The target was a bacterial DUF2188 domain-containing protein.

Target sequence: MASREQNEHKFTHWVTLPGGGRRYWLEISGRHGWYARYVKEVDATEQTTRFCQEIYNPSGELVEVHEKFPTDKGHRKVR

Starting antibody Fv, with the heavy (H:) and light (L:) chains each numbered sequentially: VH: QVQLQQPGAEVVKPGASVRLSCKASGYNFTEDYMNWVKQRPGQGLEWIGNIIPYSGSTNHNEKFKSKATLTADTSSSTAYMQLSSLTSDDSAVYYCARGLDNIDDDHYWGQGTTLTVSS VL: DVQMTQSPASLSVSVGETVTITCRASENIFKLLAWYQQKQGKSPQLLVYAADKLAAGVPSRFSGSGSGTQYSLKINSLQSEDFGSYYCQHGYSTPITFGSGTKLEIK

Modelled complex:
Amino acid sequence: MASREQNEHKFTHWVTLPGGGRRYWLEISGRHGWYARYVKEVDATEQTTRFCQEIYNPSGELVEVHEKFPTDKGHRKVR
Amino acid sequence: QVQLQQPGAEVVKPGASVRLSCKASGYNFTEDYMNWVKQRPGQGLEWIGNIIPYSGSTNHNEKFKSKATLTADTSSSTAYMQLSSLTSDDSAVYYCARGLDNIDDDHYWGQGTTLTVSS
Amino acid sequence: DVQMTQSPASLSVSVGETVTITCRASENIFKLLAWYQQKQGKSPQLLVYAADKLAAGVPSRFSGSGSGTQYSLKINSLQSEDFGSYYCQHGYSTPITFGSGTKLEIK
Repeated sequence: MASREQNEHKFTHWVTLPGGGRRYWLEISGRHGWYARYVKEVDATEQTTRFCQEIYNPSGELVEVHEKFPTDKGHRKVR
Repeated sequence: QVQLQQPGAEVVKPGASVRLSCKASGYNFTEDYMNWVKQRPGQGLEWIGNIIPYSGSTNHNEKFKSKATLTADTSSSTAYMQLSSLTSDDSAVYYCARGLDNIDDDHYWGQGTTLTVSS
Repeated sequence: DVQMTQSPASLSVSVGETVTITCRASENIFKLLAWYQQKQGKSPQLLVYAADKLAAGVPSRFSGSGSGTQYSLKINSLQSEDFGSYYCQHGYSTPITFGSGTKLEIK
């Protein structure tokens, strides 16, 4: 089945989570050293449990999160 | 293969409502946003809104918030857009589309439904 | 809301010429930008995703570039089948918005 293979193809990095799920991510550069990560978490059966966009400043600090799945919560500052 | 099937044309009278459909196949319909886009003849593309079928959660372009109601039926893998209080300004091609976050090329458009609002 | 400013609105060029179309976003969209080609009476067709990645089956004479707020589509050695309308579209946030389009016509 293609779901895990599709996720590994679309997201260039991943780690295994407790319980056998995974967290995938893809980094996309912006300007002036800012970057975004698209983060997808799945359970052990590869069902999506979370999908979000994370915004990082040039120092590598997470400053903003946009939850997209299971519900779009808009952009939210971290702190 | 991903397919988004839309009826080719709809003709309706001013003041009526219409429900446009987009039947999806070939991917996990419930976990992915379905987008709706309007294009008036000879004009550009306007995003109307989207829905994630898993939760029914929607986002709208403010311009269309009172005009368009977005729903999804997960059992039939079909997204719907209801347009209310139709006027001639609503005459356009309406597309459904997935993958508009532009992360990857897992990206698909329906063929569009041409809506004509005519007395 | 992110505004997309696309230019030029139209171009009249000959087969074999090179064309550049630009889009400016009102804020950083982190390369979450697509370029589409649309032929009259057809749905938009994806050319470029993630600002600079070519969609499957798209000829290599097409290329995208840019980051942050400024993005470009370049078409080298135009072919007769390349005439039509072109749109950029950001996918960074809601509302999703499109550039106003560029009509590419044969001179």

All structures and outcomes described here were predicted by computation, and none was measured.

## Trial 1: L:F30D

L:F30, in CDR-L1, lay against target G30, W34, Y35, A36 and I55, a largely nonpolar patch of β-strands. L:F30D replaced its ring with a short, negatively charged side chain. The variant's predicted interaction was weaker than that of the parent, here the starting design, which was kept.

The aspartate variant could not be placed reliably on the target. Aspartate probably covered too little of the patch, and burying a charge without a partner is costly.

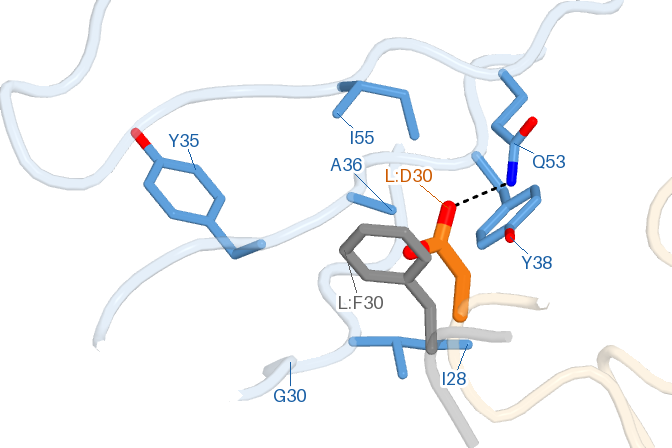
L:F30D near target G30, Y35, A36 and I55, with the old side chain in gray, the new one in orange and target residues in blue. Only one of the repeated predictions is pictured each time, with dashes for its possible hydrogen bonds; a bond that most other predictions lack is treated as absent in the text.

## Trial 2: L:N28G

L:N28, also in CDR-L1, only grazed target G30, R31 and W34. L:N28G removed its side chain. The binder bearing this mutation was predicted to engage the target more tightly than the parent, and it became the new parent.

The glycine kept just a faint contact with target R31, and a hydrogen bond from framework residue L:T69 to R31 disappeared. These contacts did not explain the gain. The asparagine may have been an awkward fit at this edge of the interface.

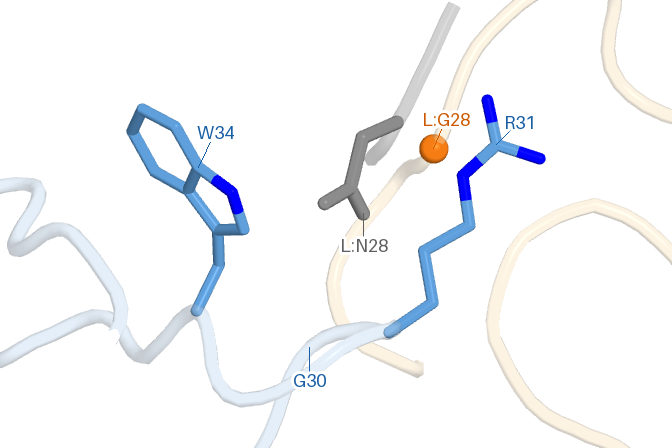
L:N28G beside target G30, R31 and W34.

## Trial 3: H:I52A

H:I52, in CDR-H2, rested against the ring of target F69. H:I52A shortened it to a methyl group. Following this mutation, the complex showed greatly impaired binding in the prediction, and the parent was retained.

No trustworthy binding arrangement emerged for the variant. Alanine is still nonpolar, so the likely problem was lost bulk: it could not fill the space beside F69 as the branched isoleucine had.

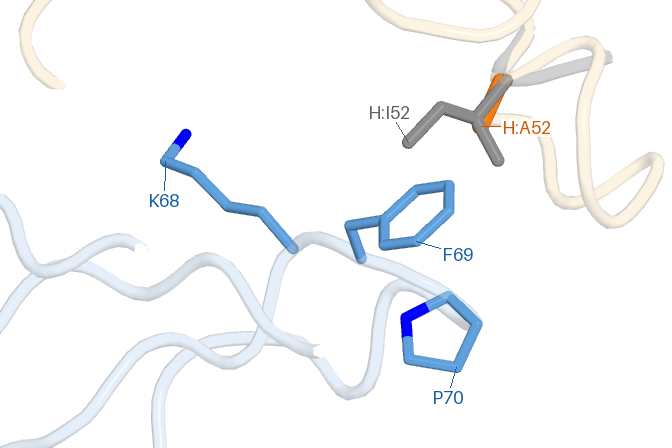
H:I52A, overlaid on the parent's pose, with target K68, F69 and P70.

## Trial 4: H:Y27H

H:Y27, in CDR-H1, made only marginal contact with target M1. H:Y27H substituted a smaller, more polar ring. The modelled interaction lost strength against the parent, so the mutation was dropped.

The histidine had no consistent contact with the target, but losing so faint a touch hardly accounted for the result. An aromatic residue here often supports the shape of CDR-H1, so the effect may have been indirect.

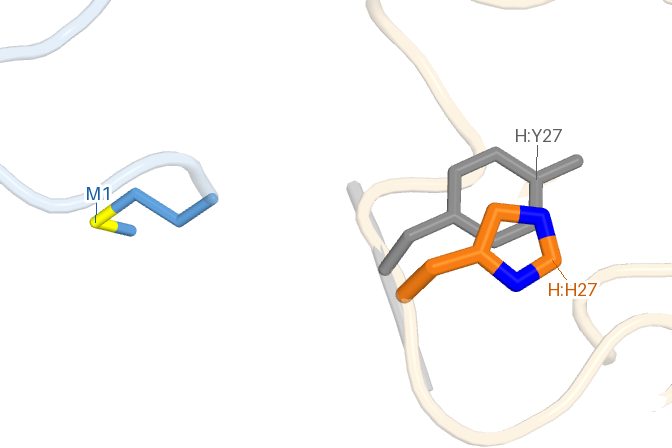
H:Y27H near target M1.

## Trial 5: H:N59S

H:N59, in CDR-H2, formed a hydrogen bond with D72 in a target loop. H:N59S put a shorter polar residue in its place. This binder was expected to hold the target less tightly than the parent and was set aside.

The serine only brushed D72, although L:Y92 gained contact with target H75 elsewhere. Serine can donate a hydrogen bond, but it probably lacked the reach to make this one.

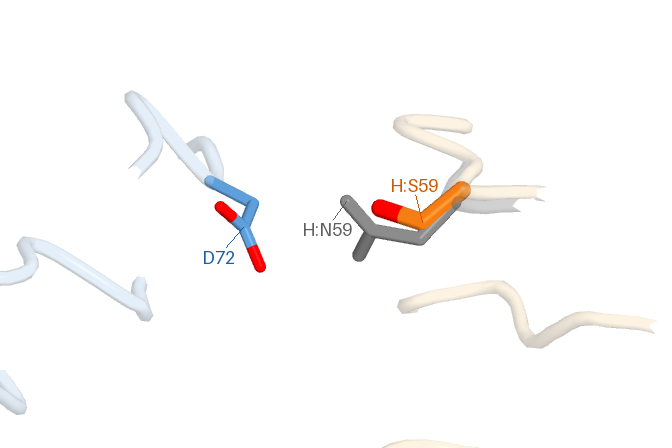
H:N59S next to target D72.

## Trial 6: L:G28Q

L:G28, the glycine introduced in trial 2, was in faint contact with target R31. L:G28Q gave the position a long, neutral, polar side chain. Predicted binding was essentially unchanged, and the parent kept its glycine.

The glutamine lay against target G30 and hydrogen-bonded to the backbone of R31, so added contacts did not guarantee a gain. Because glutamine did about as well as glycine, the earlier improvement probably owed more to removing asparagine than to small size or flexibility.

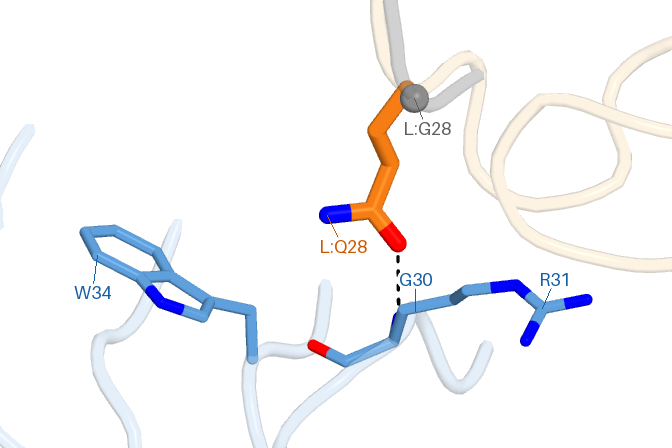
L:G28Q alongside target G30, R31 and W34.

## Trial 7: H:I103Y

H:I103, in CDR-H3, touched target K10 and Y38. H:I103Y exchanged its aliphatic side chain for a larger aromatic one. The computed interaction gained strength over the parent, and the mutation was carried forward.

The tyrosine nestled against target L26, Y38 and F51, all on β-strands. Elsewhere, H:D101 formed a salt bridge with target K68, and H:D106 moved into closer contact with K10. The broad ring probably covered a hydrophobic surface that isoleucine had only partly reached, and it may also have settled the rest of the loop.

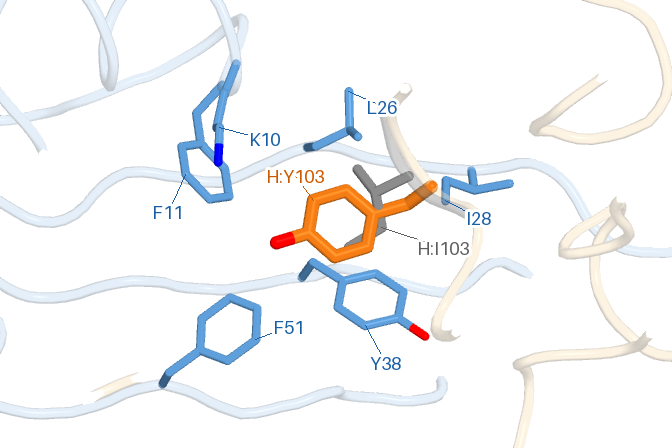
H:I103Y among target K10, L26, Y38 and F51.

## Trial 8: H:E31I

H:E31, in CDR-H1, hydrogen-bonded to target T48 and lay against both T48 and F69. H:E31I made the position purely hydrophobic. The variant was predicted to grip the target less tightly than the parent and was not kept.

The isoleucine still touched F69 but no longer engaged T48. H:Y33 gained a hydrogen bond to the backbone of target K68 and closer contact with D72, without making up the difference. Glutamate seemed to suit this spot because its carbon stem could meet the ring while its tip accepted a hydrogen bond.

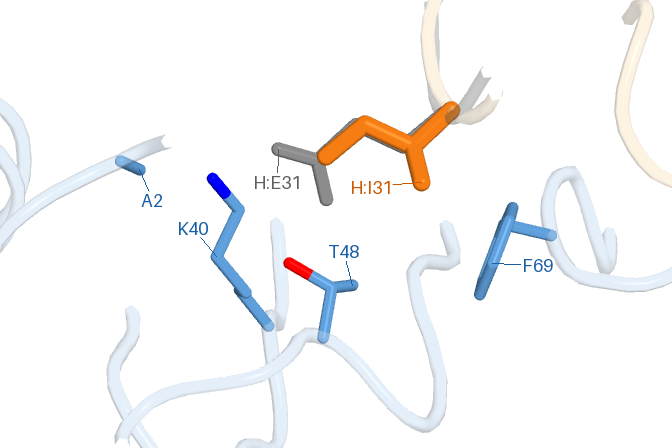
H:E31I with target K40, T48 and F69.

## Trial 9: H:N28D

H:N28, in CDR-H1, just skimmed target M1. H:N28D added a negative charge while preserving the side chain's shape. After this mutation, modelled binding stayed about the same, and the parent remained in place.

The aspartate made no lasting contact with the target. The position probably faced mostly solvent, where either residue could be accommodated.

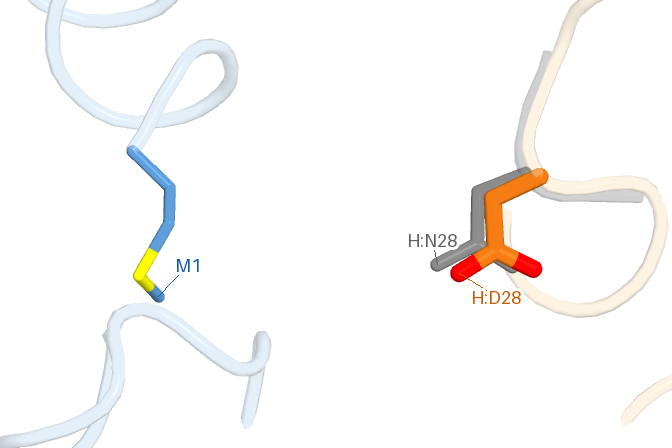
H:N28D near target M1.

## Trial 10: L:S93R

L:S93, in CDR-L3, sat against target H75. L:S93R introduced a long, positively charged side chain. The predicted interaction was stronger than the parent's, and this variant became the parent.

The arginine preserved the contact with H75 and added a salt bridge to target E64. Its length and charge probably let it pair with an acidic group that serine had left unused.

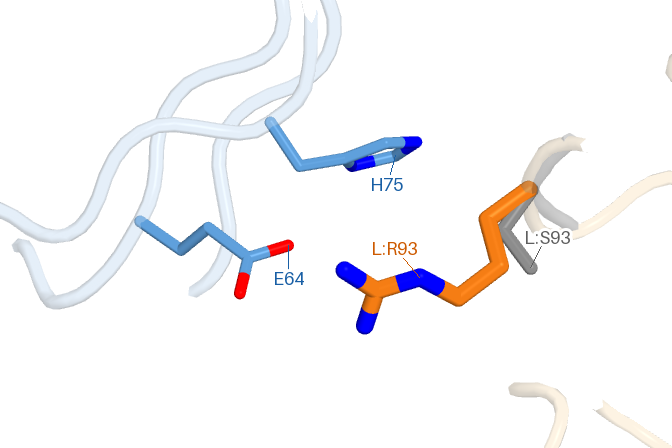
L:S93R with target E64 and H75.

## Trial 11: L:F30Y

L:F30 still covered target G30, W34, Y35, A36 and I55. L:F30Y added a hydroxyl group to its ring. The binder was predicted to engage the target about as tightly as the parent, which retained phenylalanine.

The tyrosine touched the same residues, and its hydroxyl found no hydrogen-bond partner on the target. Together with the aspartate result, this suggested that the patch favored a broad ring and tolerated a polar tip on it.

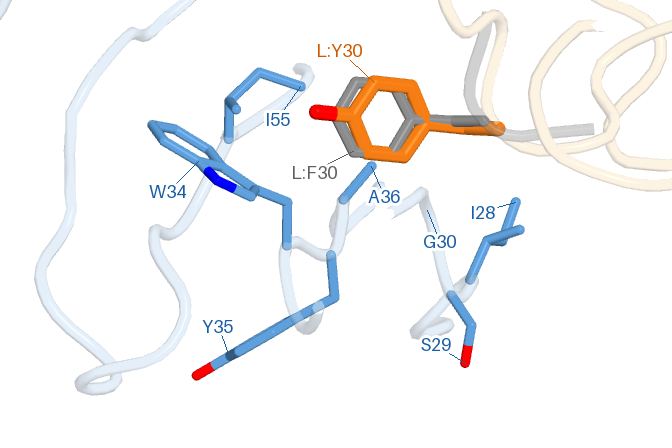
L:F30Y against target G30, W34, Y35, A36 and I55.

## Trial 12: H:D106P

H:D106, in CDR-H3, formed a salt bridge with K10 in the target's helix. H:D106P removed the charge and constrained the backbone. The resulting complex showed impaired binding in the model, and the mutation was discarded.

The proline made no stable target contact, and the changes spread along the loop. H:D104 lost its salt bridge to K10 while H:D105 gained one, and H:Y103 left target F51 and met I28. L:Y92 gained contact with target Q53, and an unfavorable approach between positively charged H:R98 and K10 disappeared, but these did not compensate. Both the missing charge and a reshaped loop could have contributed.

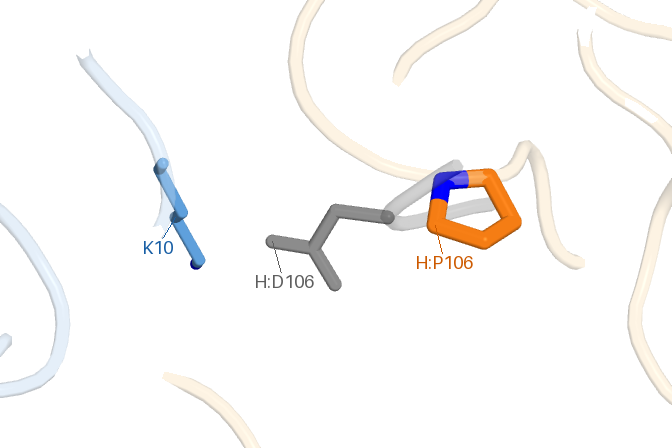
H:D106P beside target K10.

## Trial 13: H:I52D

H:I52 remained in contact with target F69. H:I52D placed a carboxylate at this position. The variant's computed interaction was far weaker than the parent's, so isoleucine stayed.

As with alanine, the prediction yielded no dependable placement on the target. Both substitutions removed hydrophobic bulk, the likeliest shared cause. Aspartate may have carried the further cost of a charge against an aromatic ring.

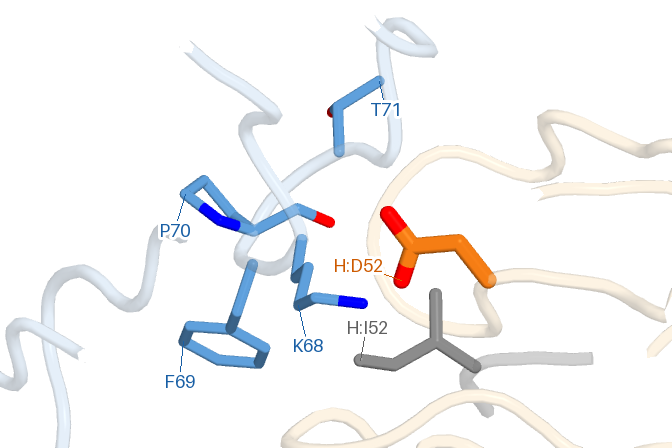
H:I52D near target K68, F69, P70 and T71.

## Trial 14: L:L32Y

L:L32, in CDR-L1, leaned against target Y38. L:L32Y installed a bulkier aromatic side chain. This binder was expected to engage the target less tightly than the parent and was not pursued.

The tyrosine touched target I28 and A36 as well as Y38. Further contacts appeared between H:Y103 and target F11, L:K31 and target I28, and L:Y92 and target Q53. These additions did not explain the decline. One possibility was crowding, since H:Y103 already occupied space beside Y38.

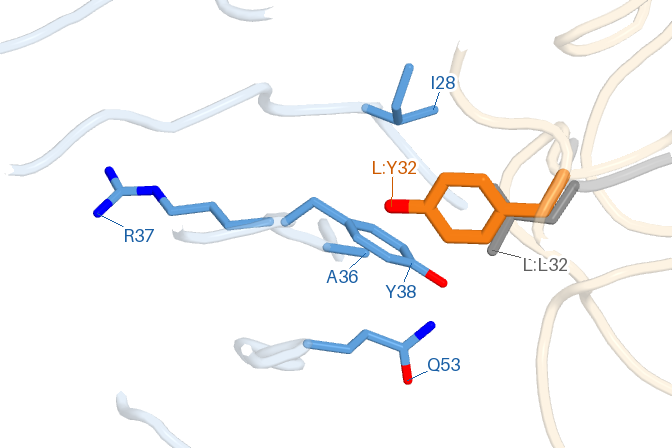
L:L32Y with target I28, A36 and Y38.

## Trial 15: L:Y92V

L:Y92, in CDR-L3, hydrogen-bonded through its backbone to target Q53. L:Y92V replaced the ring with a small, branched side chain. Following this mutation, predicted binding declined, and the parent was kept.

The backbone hydrogen bond survived, and L:R93 gained a hydrogen bond to target H75, so the contacts offered no clear cause. The ring had touched Q53 and H75 in some other models, and it may have supplied loose surface contact or supported the loop.

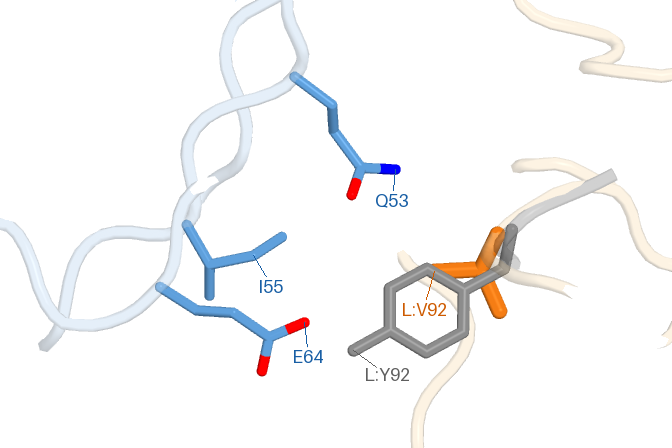
L:Y92V near target Q53, I55 and E64.

## Trial 16: L:R93D

L:R93 formed a salt bridge with target E64 and lay against H75. L:R93D reversed its charge and shortened it. The modelled interaction lost a great deal of strength against the parent, and arginine was retained.

The aspartate touched and hydrogen-bonded to H75, but the bridge to E64 was gone. Small shifts elsewhere included a hydrogen bond from H:E31 to the backbone of target T48, and H:S57 replacing H:S55 against target T71. The preference for arginine over both serine and aspartate pointed to pairing with E64, which aspartate would tend to repel.

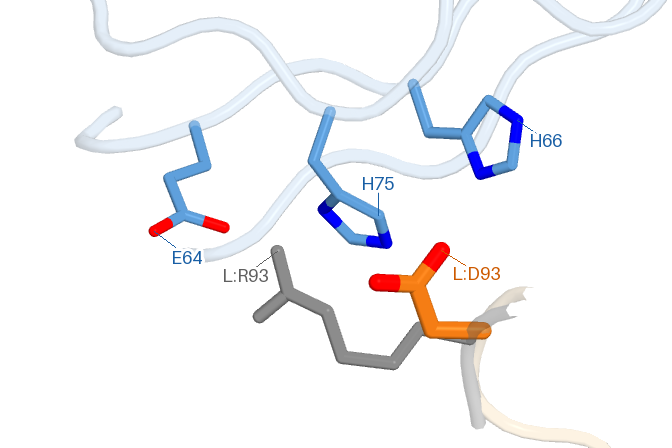
L:R93D with target E64, H66 and H75.

## The resulting design

The best design combined L:N28G, H:I103Y and L:S93R. It was predicted to bind far better than the starting antibody, although confidence in its modelled interface was only moderate.

Final sequence: VH: QVQLQQPGAEVVKPGASVRLSCKASGYNFTEDYMNWVKQRPGQGLEWIGNIIPYSGSTNHNEKFKSKATLTADTSSSTAYMQLSSLTSDDSAVYYCARGLDNYDDDHYWGQGTTLTVSS VL: DVQMTQSPASLSVSVGETVTITCRASEGIFKLLAWYQQKQGKSPQLLVYAADKLAAGVPSRFSGSGSGTQYSLKINSLQSEDFGSYYCQHGYRTPITFGSGTKLEIK

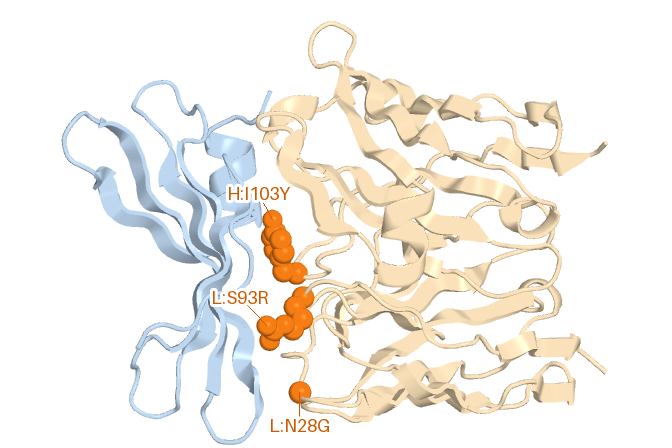
The whole final complex, with the target in pale blue, the binder in pale orange and the side chains that differ from the start as orange spheres.

## What the predictions favored

The predictions favored hydrophobic side chains fitted to distinct patches of the target. These were tyrosine at H:103 against target L26, Y38 and F51, phenylalanine or tyrosine at L:30 over the patch around W34 and I55, and isoleucine at H:52 against F69. Leucine was preferred to tyrosine at L:32, so extra bulk did not help everywhere.

Around these patches, they favored polar residues with suitable charge and reach: arginine at L:93 for target E64, aspartate at H:106 for K10, glutamate at H:31 for T48 and asparagine at H:59 for D72. H:D101 and H:D104 also paired with target K68 and K10, respectively, but were never mutated. At the edges, glycine or glutamine suited L:28, and asparagine or aspartate suited H:28.

The changes to avoid, by these predictions, were above all a small or charged residue at H:52 and an acidic residue at L:93. Aspartate at L:30 and proline at H:106 were also disfavored, as were the replacements tried for H:Y27 and L:Y92, even though those side chains made little direct contact with the target.